The starting design was a nanobody modeled against acyl carrier protein.

Target sequence: MNQEIFEKVKKIVVEQLEVDPDKVTPDATFAEDLGADSLDTVELVMALEEEFDIEIPDEVAETIDTVGKAVEHIESK

Starting nanobody: QVQLVESGGGLVQAGGSLRLSCAASGFTVINYIMRWYRQAPGKEREWVAAISRGSGRAYYADSVKGRFTISRDNAKNTVYLQMNSLKPEDTAVYYCNVRLRDEYGELQHYWGQGTQVTVSA

The predicted pose of the binder on its target:
Amino acid sequence: MNQEIFEKVKKIVVEQLEVDPDKVTPDATFAEDLGADSLDTVELVMALEEEFDIEIPDEVAETIDTVGKAVEHIESK
Amino acid sequence: QVQLVESGGGLVQAGGSLRLSCAASGFTVINYIMRWYRQAPGKEREWVAAISRGSGRAYYADSVKGRFTISRDNAKNTVYLQMNSLKPEDTAVYYCNVRLRDEYGELQHYWGQGTQVTVSA
Repeated sequence: MNQEIFEKVKKIVVEQLEVDPDKVTPDATFAEDLGADSLDTVELVMALEEEFDIEIPDEVAETIDTVGKAVEHIESK
Repeated sequence: QVQLVESGGGLVQAGGSLRLSCAASGFTVINYIMRWYRQAPGKEREWVAAISRGSGRAYYADSVKGRFTISRDNAKNTVYLQMNSLKPEDTAVYYCNVRLRDEYGELQHYWGQGTQVTVSA
């Protein structure tokens, strides 16, 4: 896993979800571990698209349930 | 030079409608996520709606879903917020927003001056 990408994703997650940085691990789930609701998830995906200059289709966004999966998707681009 | 100019606000009775406009210059709206926020007196600015770049998929806060519609006119480089079935709780200053990289490559929020919407009971 690319640590530079992970640290950028972690910063965004902490800012958007207002969670303790120590809770943001590759295995952390957005909904269950980090407390994201559906609105948080929409804004989080948009923030990632802006940071990394990518497009994340809604059907792909639905499969990204952990921080690590978000990093893996960004790495694949 | 990046500029966002909101217009279309005003005083309206509950149940009424308004259409807000955000005229953009210095960038092309289709290439960026465009957002509407609002701020009521004594409250934090809250996200209201967004339109994705390219495809133009629209997203809404739960409090406005079904009543508000975000859209854009790429030829006019303008974003709209159609507000129907307005409630006194919708009273706020409405802001258009975009995130663009500054000269150092950092994403920054750019805001318009805002347009006041007041909904009377």

All structures and binding effects described here were computed, not measured. Residues are numbered sequentially along each chain, without an antibody numbering scheme.

The nanobody sat on an acidic, largely helical face of the target. Its Ile33 in CDR1, Trp47 in the framework and Ala50 in CDR2 gathered around target Met46, while its Arg35 and Arg99 formed salt bridges with target Glu50. In CDR2, Arg53 hydrogen-bonded to the target backbone, and Arg57 and Tyr59 met target Asp58. In CDR3, Arg101 and Leu107 reached target Glu51. This design was the first parent, meaning the best design so far, from which a variant was made and against which it was judged.

Changing arginine 99 to leucine was predicted to make the nanobody a less potent binder than the parent. The CDR3 arginine had both lain against target Glu50 and paired with its charge. Leucine offers a nonpolar surface but no charge, so the missing salt bridge is a plausible cause, although the variant could not be placed reliably on the target.

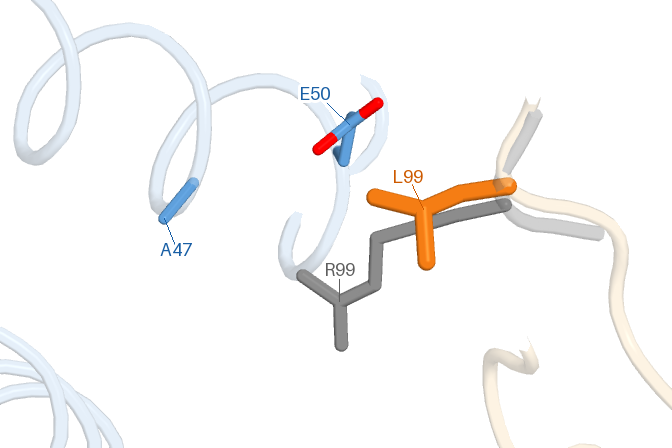
Arginine 99 to leucine, with the old side chain in gray, the new one in orange, and target Ala47 and Glu50 in blue. Each close-up shows one of several predicted models, with close polar atoms joined by dashes; the text counts only contacts that most of the models share.

The arginine 99 to threonine variant performed worse than the parent in the predictions. Threonine is polar, but it is short and neutral and cannot reproduce a salt bridge to target Glu50. No dependable pose emerged here either, and the result suggested that polarity alone was no substitute for arginine.

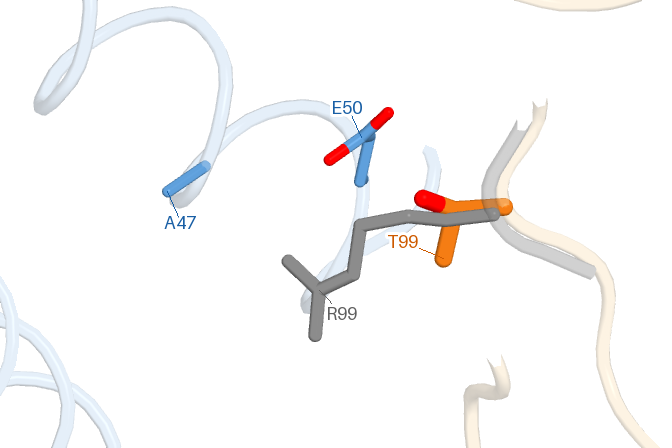
Arginine 99 to threonine, beside target Ala47 and Glu50.

With the change of arginine 35 to tyrosine, the interface was expected to become weaker. This CDR1 position gave up its salt bridge to target Glu50, and the tyrosine instead rested against target Leu39 and Glu43, hydrogen-bonding to the latter. The whole nanobody shifted. Its Arg53 and Arg57 found new salt bridges, but its Trp47 and Ala50 left target Met46, and its Ile33 left target Glu50. The new polar contacts apparently did not repay the disruption at the center of the site.

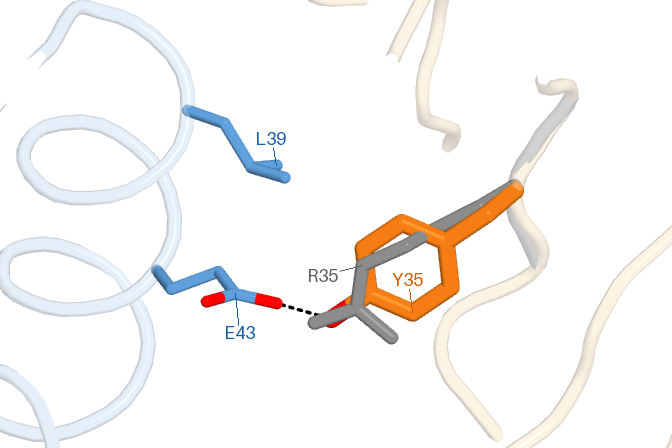
Arginine 35 to tyrosine near target Leu39 and Glu43, with the old binder laid onto the new pose.

Arginine 53 to glutamine, set against the parent, was equivalent in predicted binding. The CDR2 arginine had hydrogen-bonded to the backbone of target Glu49 and Ile54, whereas glutamine only grazed those residues and Glu55. Those bonds may have been worth little overall, as can happen when water is an equally good partner. Arg53 was retained.

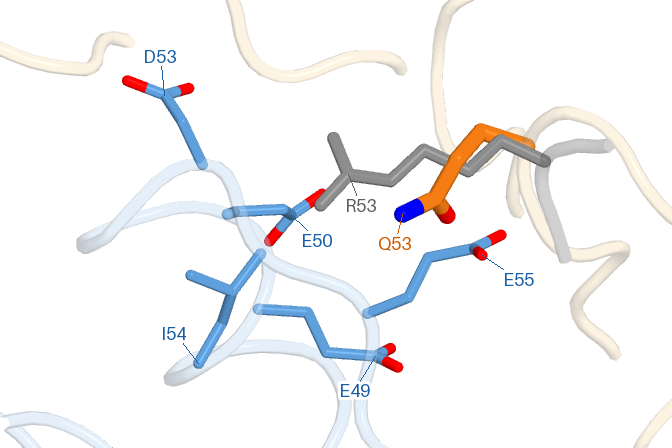
Arginine 53 to glutamine, with target Glu49, Glu50, Asp53, Ile54 and Glu55.

The modeled complex suggested that changing tyrosine 59 to arginine tightened binding greatly. The CDR2 tyrosine had touched target Val42 and Asp58, with a hydrogen bond to the aspartate. Arginine instead lay against target Met46 and formed a salt bridge with Glu49, probably benefiting from a long nonpolar stem that ends in a positive charge. Nearby, binder Arg57 stopped packing against target Asp58 but gained a salt bridge to Glu49 and a hydrogen bond to the Ile56 backbone, while binder Arg35 settled against target Met46. This variant became the parent.

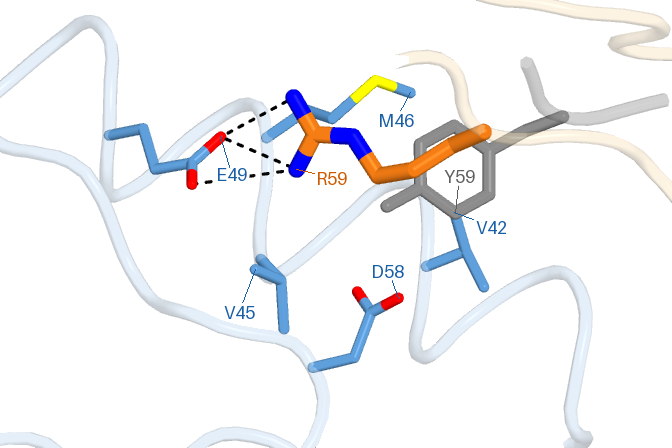
Tyrosine 59 to arginine, among target Val42, Val45, Met46, Glu49 and Asp58.

Changing isoleucine 33 to asparagine was predicted to leave the nanobody far less potent at binding than its new parent. Isoleucine had nestled against target Met46 and Glu50, and asparagine offered only a hydrogen bond to Glu50. Binder Arg59 also moved from target Met46 toward Val42 and Asp58, and binder Arg57 lost its newly gained bonds. A hydrogen bond seemed a poor exchange for nonpolar packing beside the methionine.

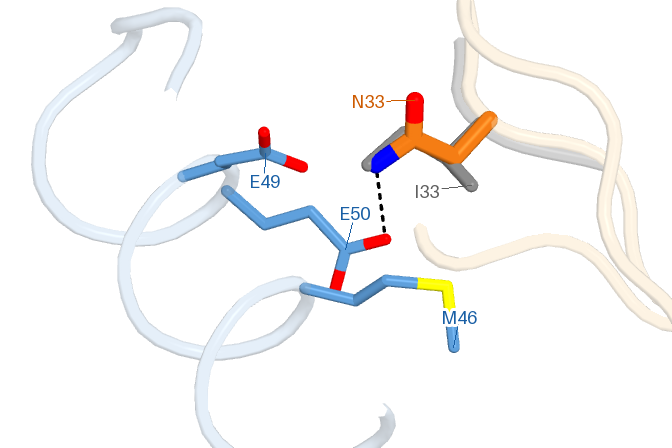
Isoleucine 33 to asparagine, with target Met46, Glu49 and Glu50.

The arginine 101 to lysine variant was computed to perform far worse than the parent. In that parent, the CDR3 arginine formed a salt bridge with target Glu51 and hydrogen-bonded to the backbone of Glu50 and Glu51. Lysine kept the charge yet made only glancing contact with Glu51. The position probably depended on arginine's reach and its broad guanidinium group, which can engage several acceptors at once.

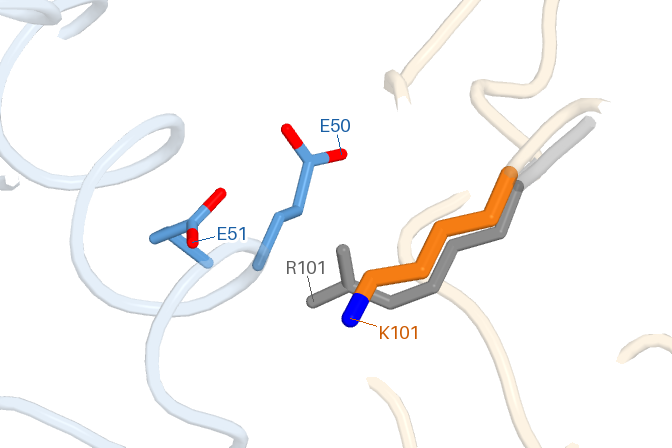
Arginine 101 to lysine, beside target Glu50 and Glu51.

With leucine 107 changed to isoleucine, the predicted interface became much weaker. Leucine had covered target Glu50 and Glu51, but isoleucine reached only Glu50, and binder Arg101 lost its hydrogen bond to that residue's backbone. The two side chains are isomers, so the likely cause was shape: branching closer to the backbone may have disturbed the fit of CDR3.

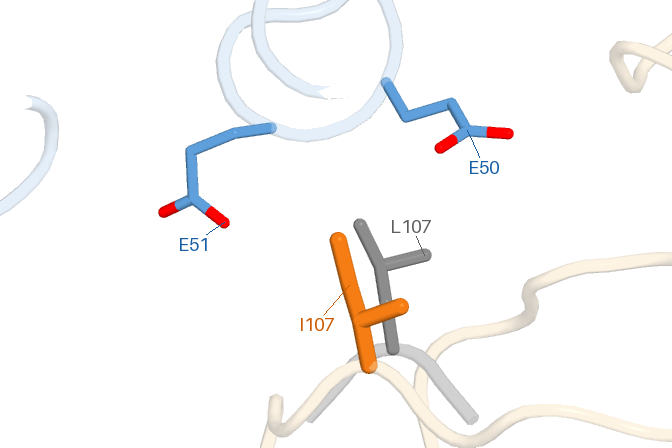
Leucine 107 to isoleucine, beside target Glu50 and Glu51.

Leucine 107 to arginine, compared with the parent, was much weaker in predicted binding. A positive charge might seem a natural match for target Glu50 and Glu51, where the leucine had rested. However, the variant had no trustworthy pose, so there were no new contacts from which to explain the loss.

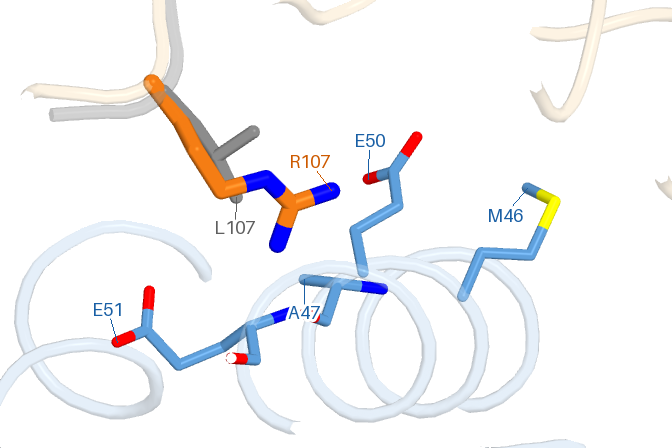
Leucine 107 to arginine, laid onto the earlier design's pose, with target Met46, Ala47, Glu50 and Glu51.

The model suggested that changing serine 55 to histidine left binding about the same. The CDR2 serine had hydrogen-bonded to target Glu55, while histidine made no consistent contact with the target. As at binder position 53, a visible hydrogen bond appeared to be dispensable. The parent kept its serine.

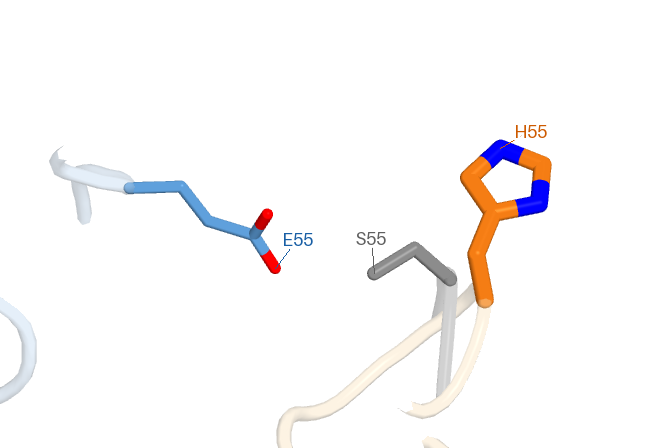
Serine 55 to histidine, with target Glu55.

Changing arginine 99 to tyrosine was expected to make the nanobody a far less potent binder than the parent. Tyrosine has bulk and a hydrogen-bonding hydroxyl, but it cannot replace the ion pair with target Glu50. Its placement remained uncertain, though the outcome suggested that the leucine and threonine variants had lacked more than size.

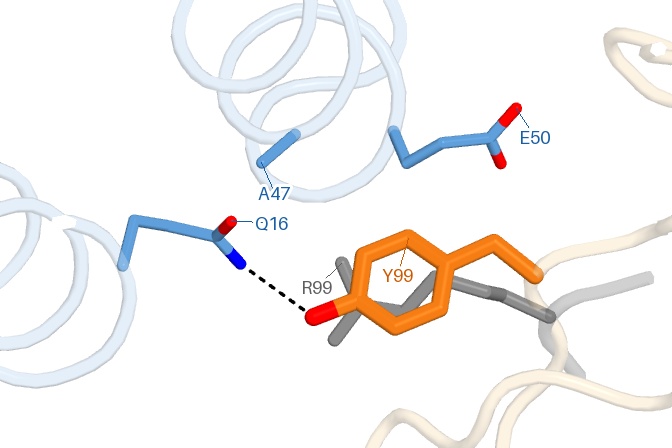
Arginine 99 to tyrosine, with target Gln16, Ala47 and Glu50.

Against the target, the serine 52 to arginine variant was predicted to perform far worse than the parent. The CDR2 serine had only brushed target Glu55. Arginine formed salt bridges with target Glu49 and Asp58 and a hydrogen bond to the Ile56 backbone, and binder Arg59 also gained a bridge to Asp58. However, binder Arg57 lost its own bonds to target Glu49 and Ile56. The new arginine may simply have displaced a well-placed neighbor while crowding an already positive loop.

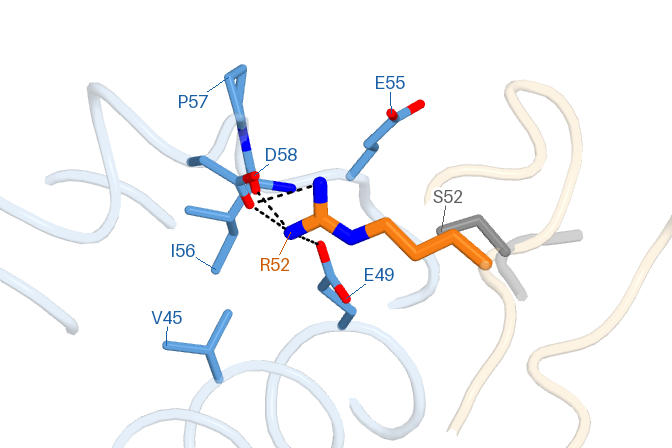
Serine 52 to arginine, among target Glu49, Glu55, Ile56 and Asp58.

With the change of leucine 107 to phenylalanine, the computed interface became stronger. The ring lay against target Glu50 but no longer against Glu51. Elsewhere, binder Trp47 lost contact with target Glu43, binder Ala50 with target Met46, and binder Arg101 with the backbone of target Glu50, while binder Glu106 approached the like-charged target Glu15. These contacts do not explain the gain, though a flat ring may have fitted the surface better. Phe107 was carried forward with Arg59.

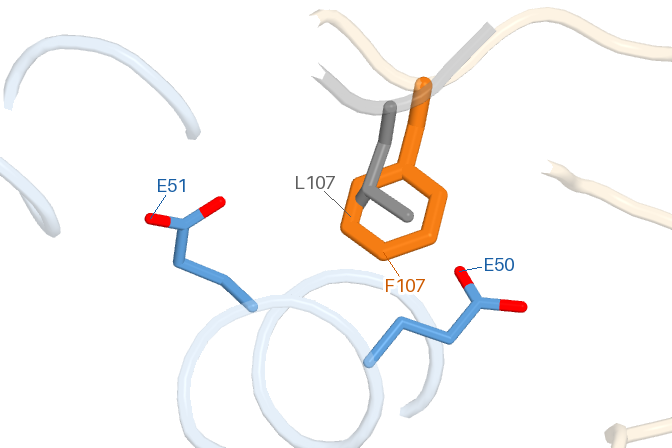
Leucine 107 to phenylalanine, beside target Glu50 and Glu51.

Isoleucine 33 to phenylalanine, set against this parent, gave much weaker predicted binding. The change preserved nonpolar character where isoleucine had met target Met46 and Glu50, but no reliable arrangement of the complex was found. The ring may have been too large for this central position.

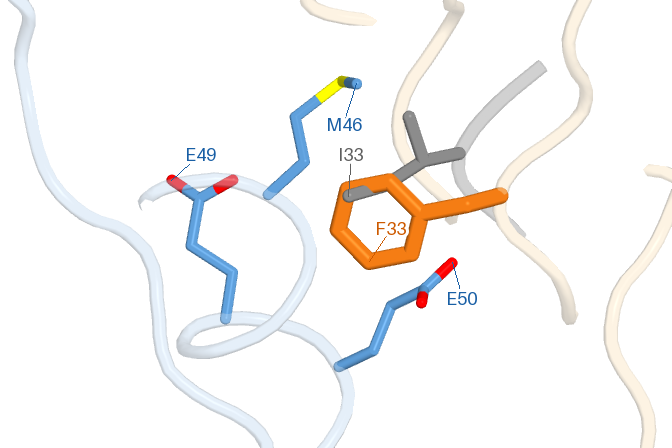
Isoleucine 33 to phenylalanine, with target Met46, Glu49 and Glu50.

The modeled complex indicated that changing serine 52 to glutamate tightened binding. Where serine had scarcely reached target Glu55, glutamate packed against it, despite lying close to the negative charges of both Glu55 and Glu49. Binder Arg59 left target Met46 and gained a salt bridge to Asp58 and a hydrogen bond to the Ile56 backbone, while binder Ala50 returned to Met46. One reading is that an acid among the CDR2 arginines helped to position them, outweighing its repulsion from the target. This variant became the parent.

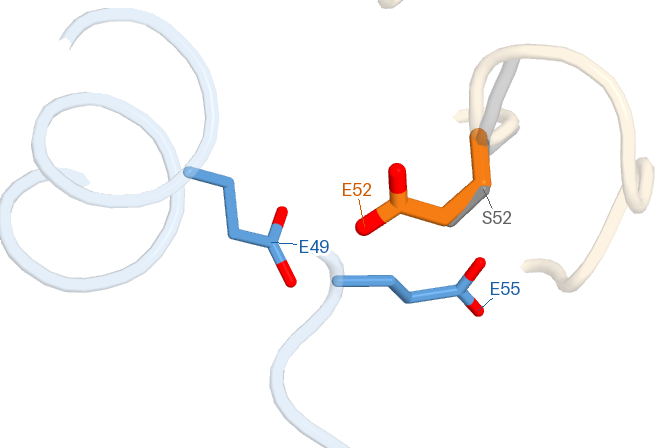
Serine 52 to glutamate, beside target Glu49 and Glu55.

Changing arginine 59 to tyrosine, its starting identity, was predicted to make binding far less potent. Tyrosine touched target Val42 and hydrogen-bonded to Asp58, but the salt bridges to Glu49 and Asp58 and the bond to the Ile56 backbone were gone. Binder Arg35 also lost contact with target Met46, as did binder Tyr37 with target Glu43, although CDR3 gained contacts with target Glu51. The reversal supported the value of Arg59 even with Glu52 and Phe107 present.

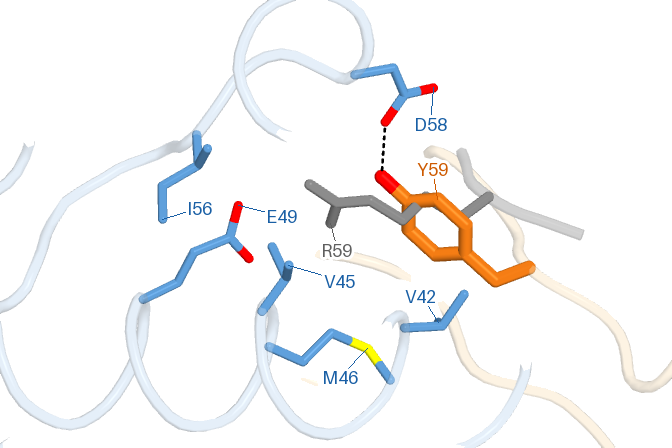
Arginine 59 to tyrosine, among target Val42, Met46, Glu49, Ile56 and Asp58.

The arginine 99 to valine variant performed far worse than the parent in the predictions. Short, nonpolar valine could not supply arginine's salt bridge to target Glu50, and the variant could not be positioned with confidence. Every replacement tried here removed the charge and fared worse, consistent with a need for that pairing.

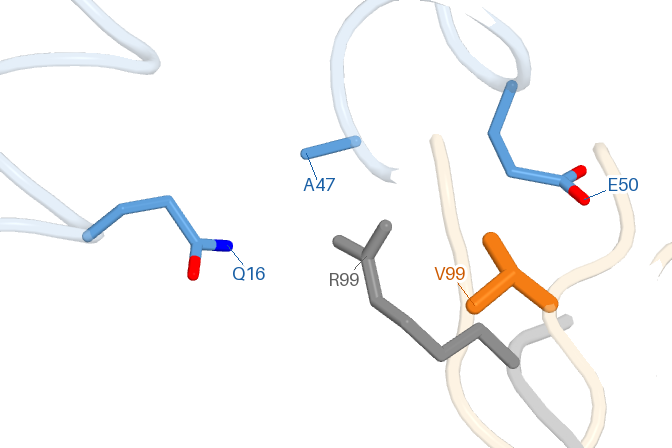
Arginine 99 to valine, with target Gln16, Ala47 and Glu50.

With isoleucine 33 changed to leucine, the interface was expected to become much weaker. Leucine still touched target Met46 and Glu50, but binder Ala50 lost its contact with Met46. Meanwhile, binder Arg101 gained a hydrogen bond to the backbone of target Glu51, and binder Glu106 moved away from target Glu15. These modest differences do not readily account for so large a drop, though the exact shape around Met46 may have mattered.

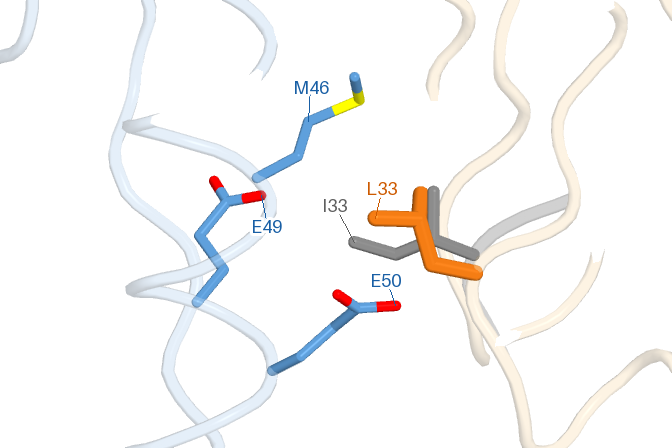
Isoleucine 33 to leucine, with target Met46, Glu49 and Glu50.

The best design overall combined tyrosine 59 to arginine, leucine 107 to phenylalanine and serine 52 to glutamate. It was predicted to bind far better than the starting nanobody, and its interface was modeled with confidence.

Final nanobody: QVQLVESGGGLVQAGGSLRLSCAASGFTVINYIMRWYRQAPGKEREWVAAIERGSGRARYADSVKGRFTISRDNAKNTVYLQMNSLKPEDTAVYYCNVRLRDEYGEFQHYWGQGTQVTVSA

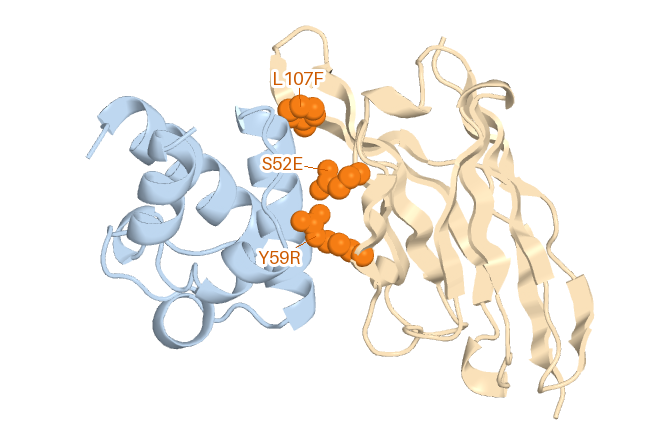
The whole final complex, with the target in pale blue, the binder in pale orange and the side chains that differ from the start as orange spheres.

Taken together, the predictions favored a binder that packed closely around target Met46 and met the surrounding acids with well-placed arginines. Binder Ile33, Trp47 and Ala50 formed the nonpolar center, and position 33 preferred isoleucine to a polar, a larger or even an isomeric side chain. Binder Arg35 and Arg99 paired with target Glu50, and binder Arg101 with target Glu51. Binder Arg57 and Arg59 engaged target Glu49, Asp58 and the Ile56 backbone, with Arg59 bringing the largest predicted gain. Phenylalanine was the favored residue among those tried at binder position 107, as was glutamate at 52, while positions 53 and 55 each tolerated the replacement tested.

The changes to avoid, by these predictions, were neutral residues at binder positions 35 and 99, tyrosine at 59, lysine at 101 and isoleucine at 107. Extra arginines at 52 and 107 were also strongly disfavored, so even on this acidic target, the predicted value of a positive charge depended on where it sat.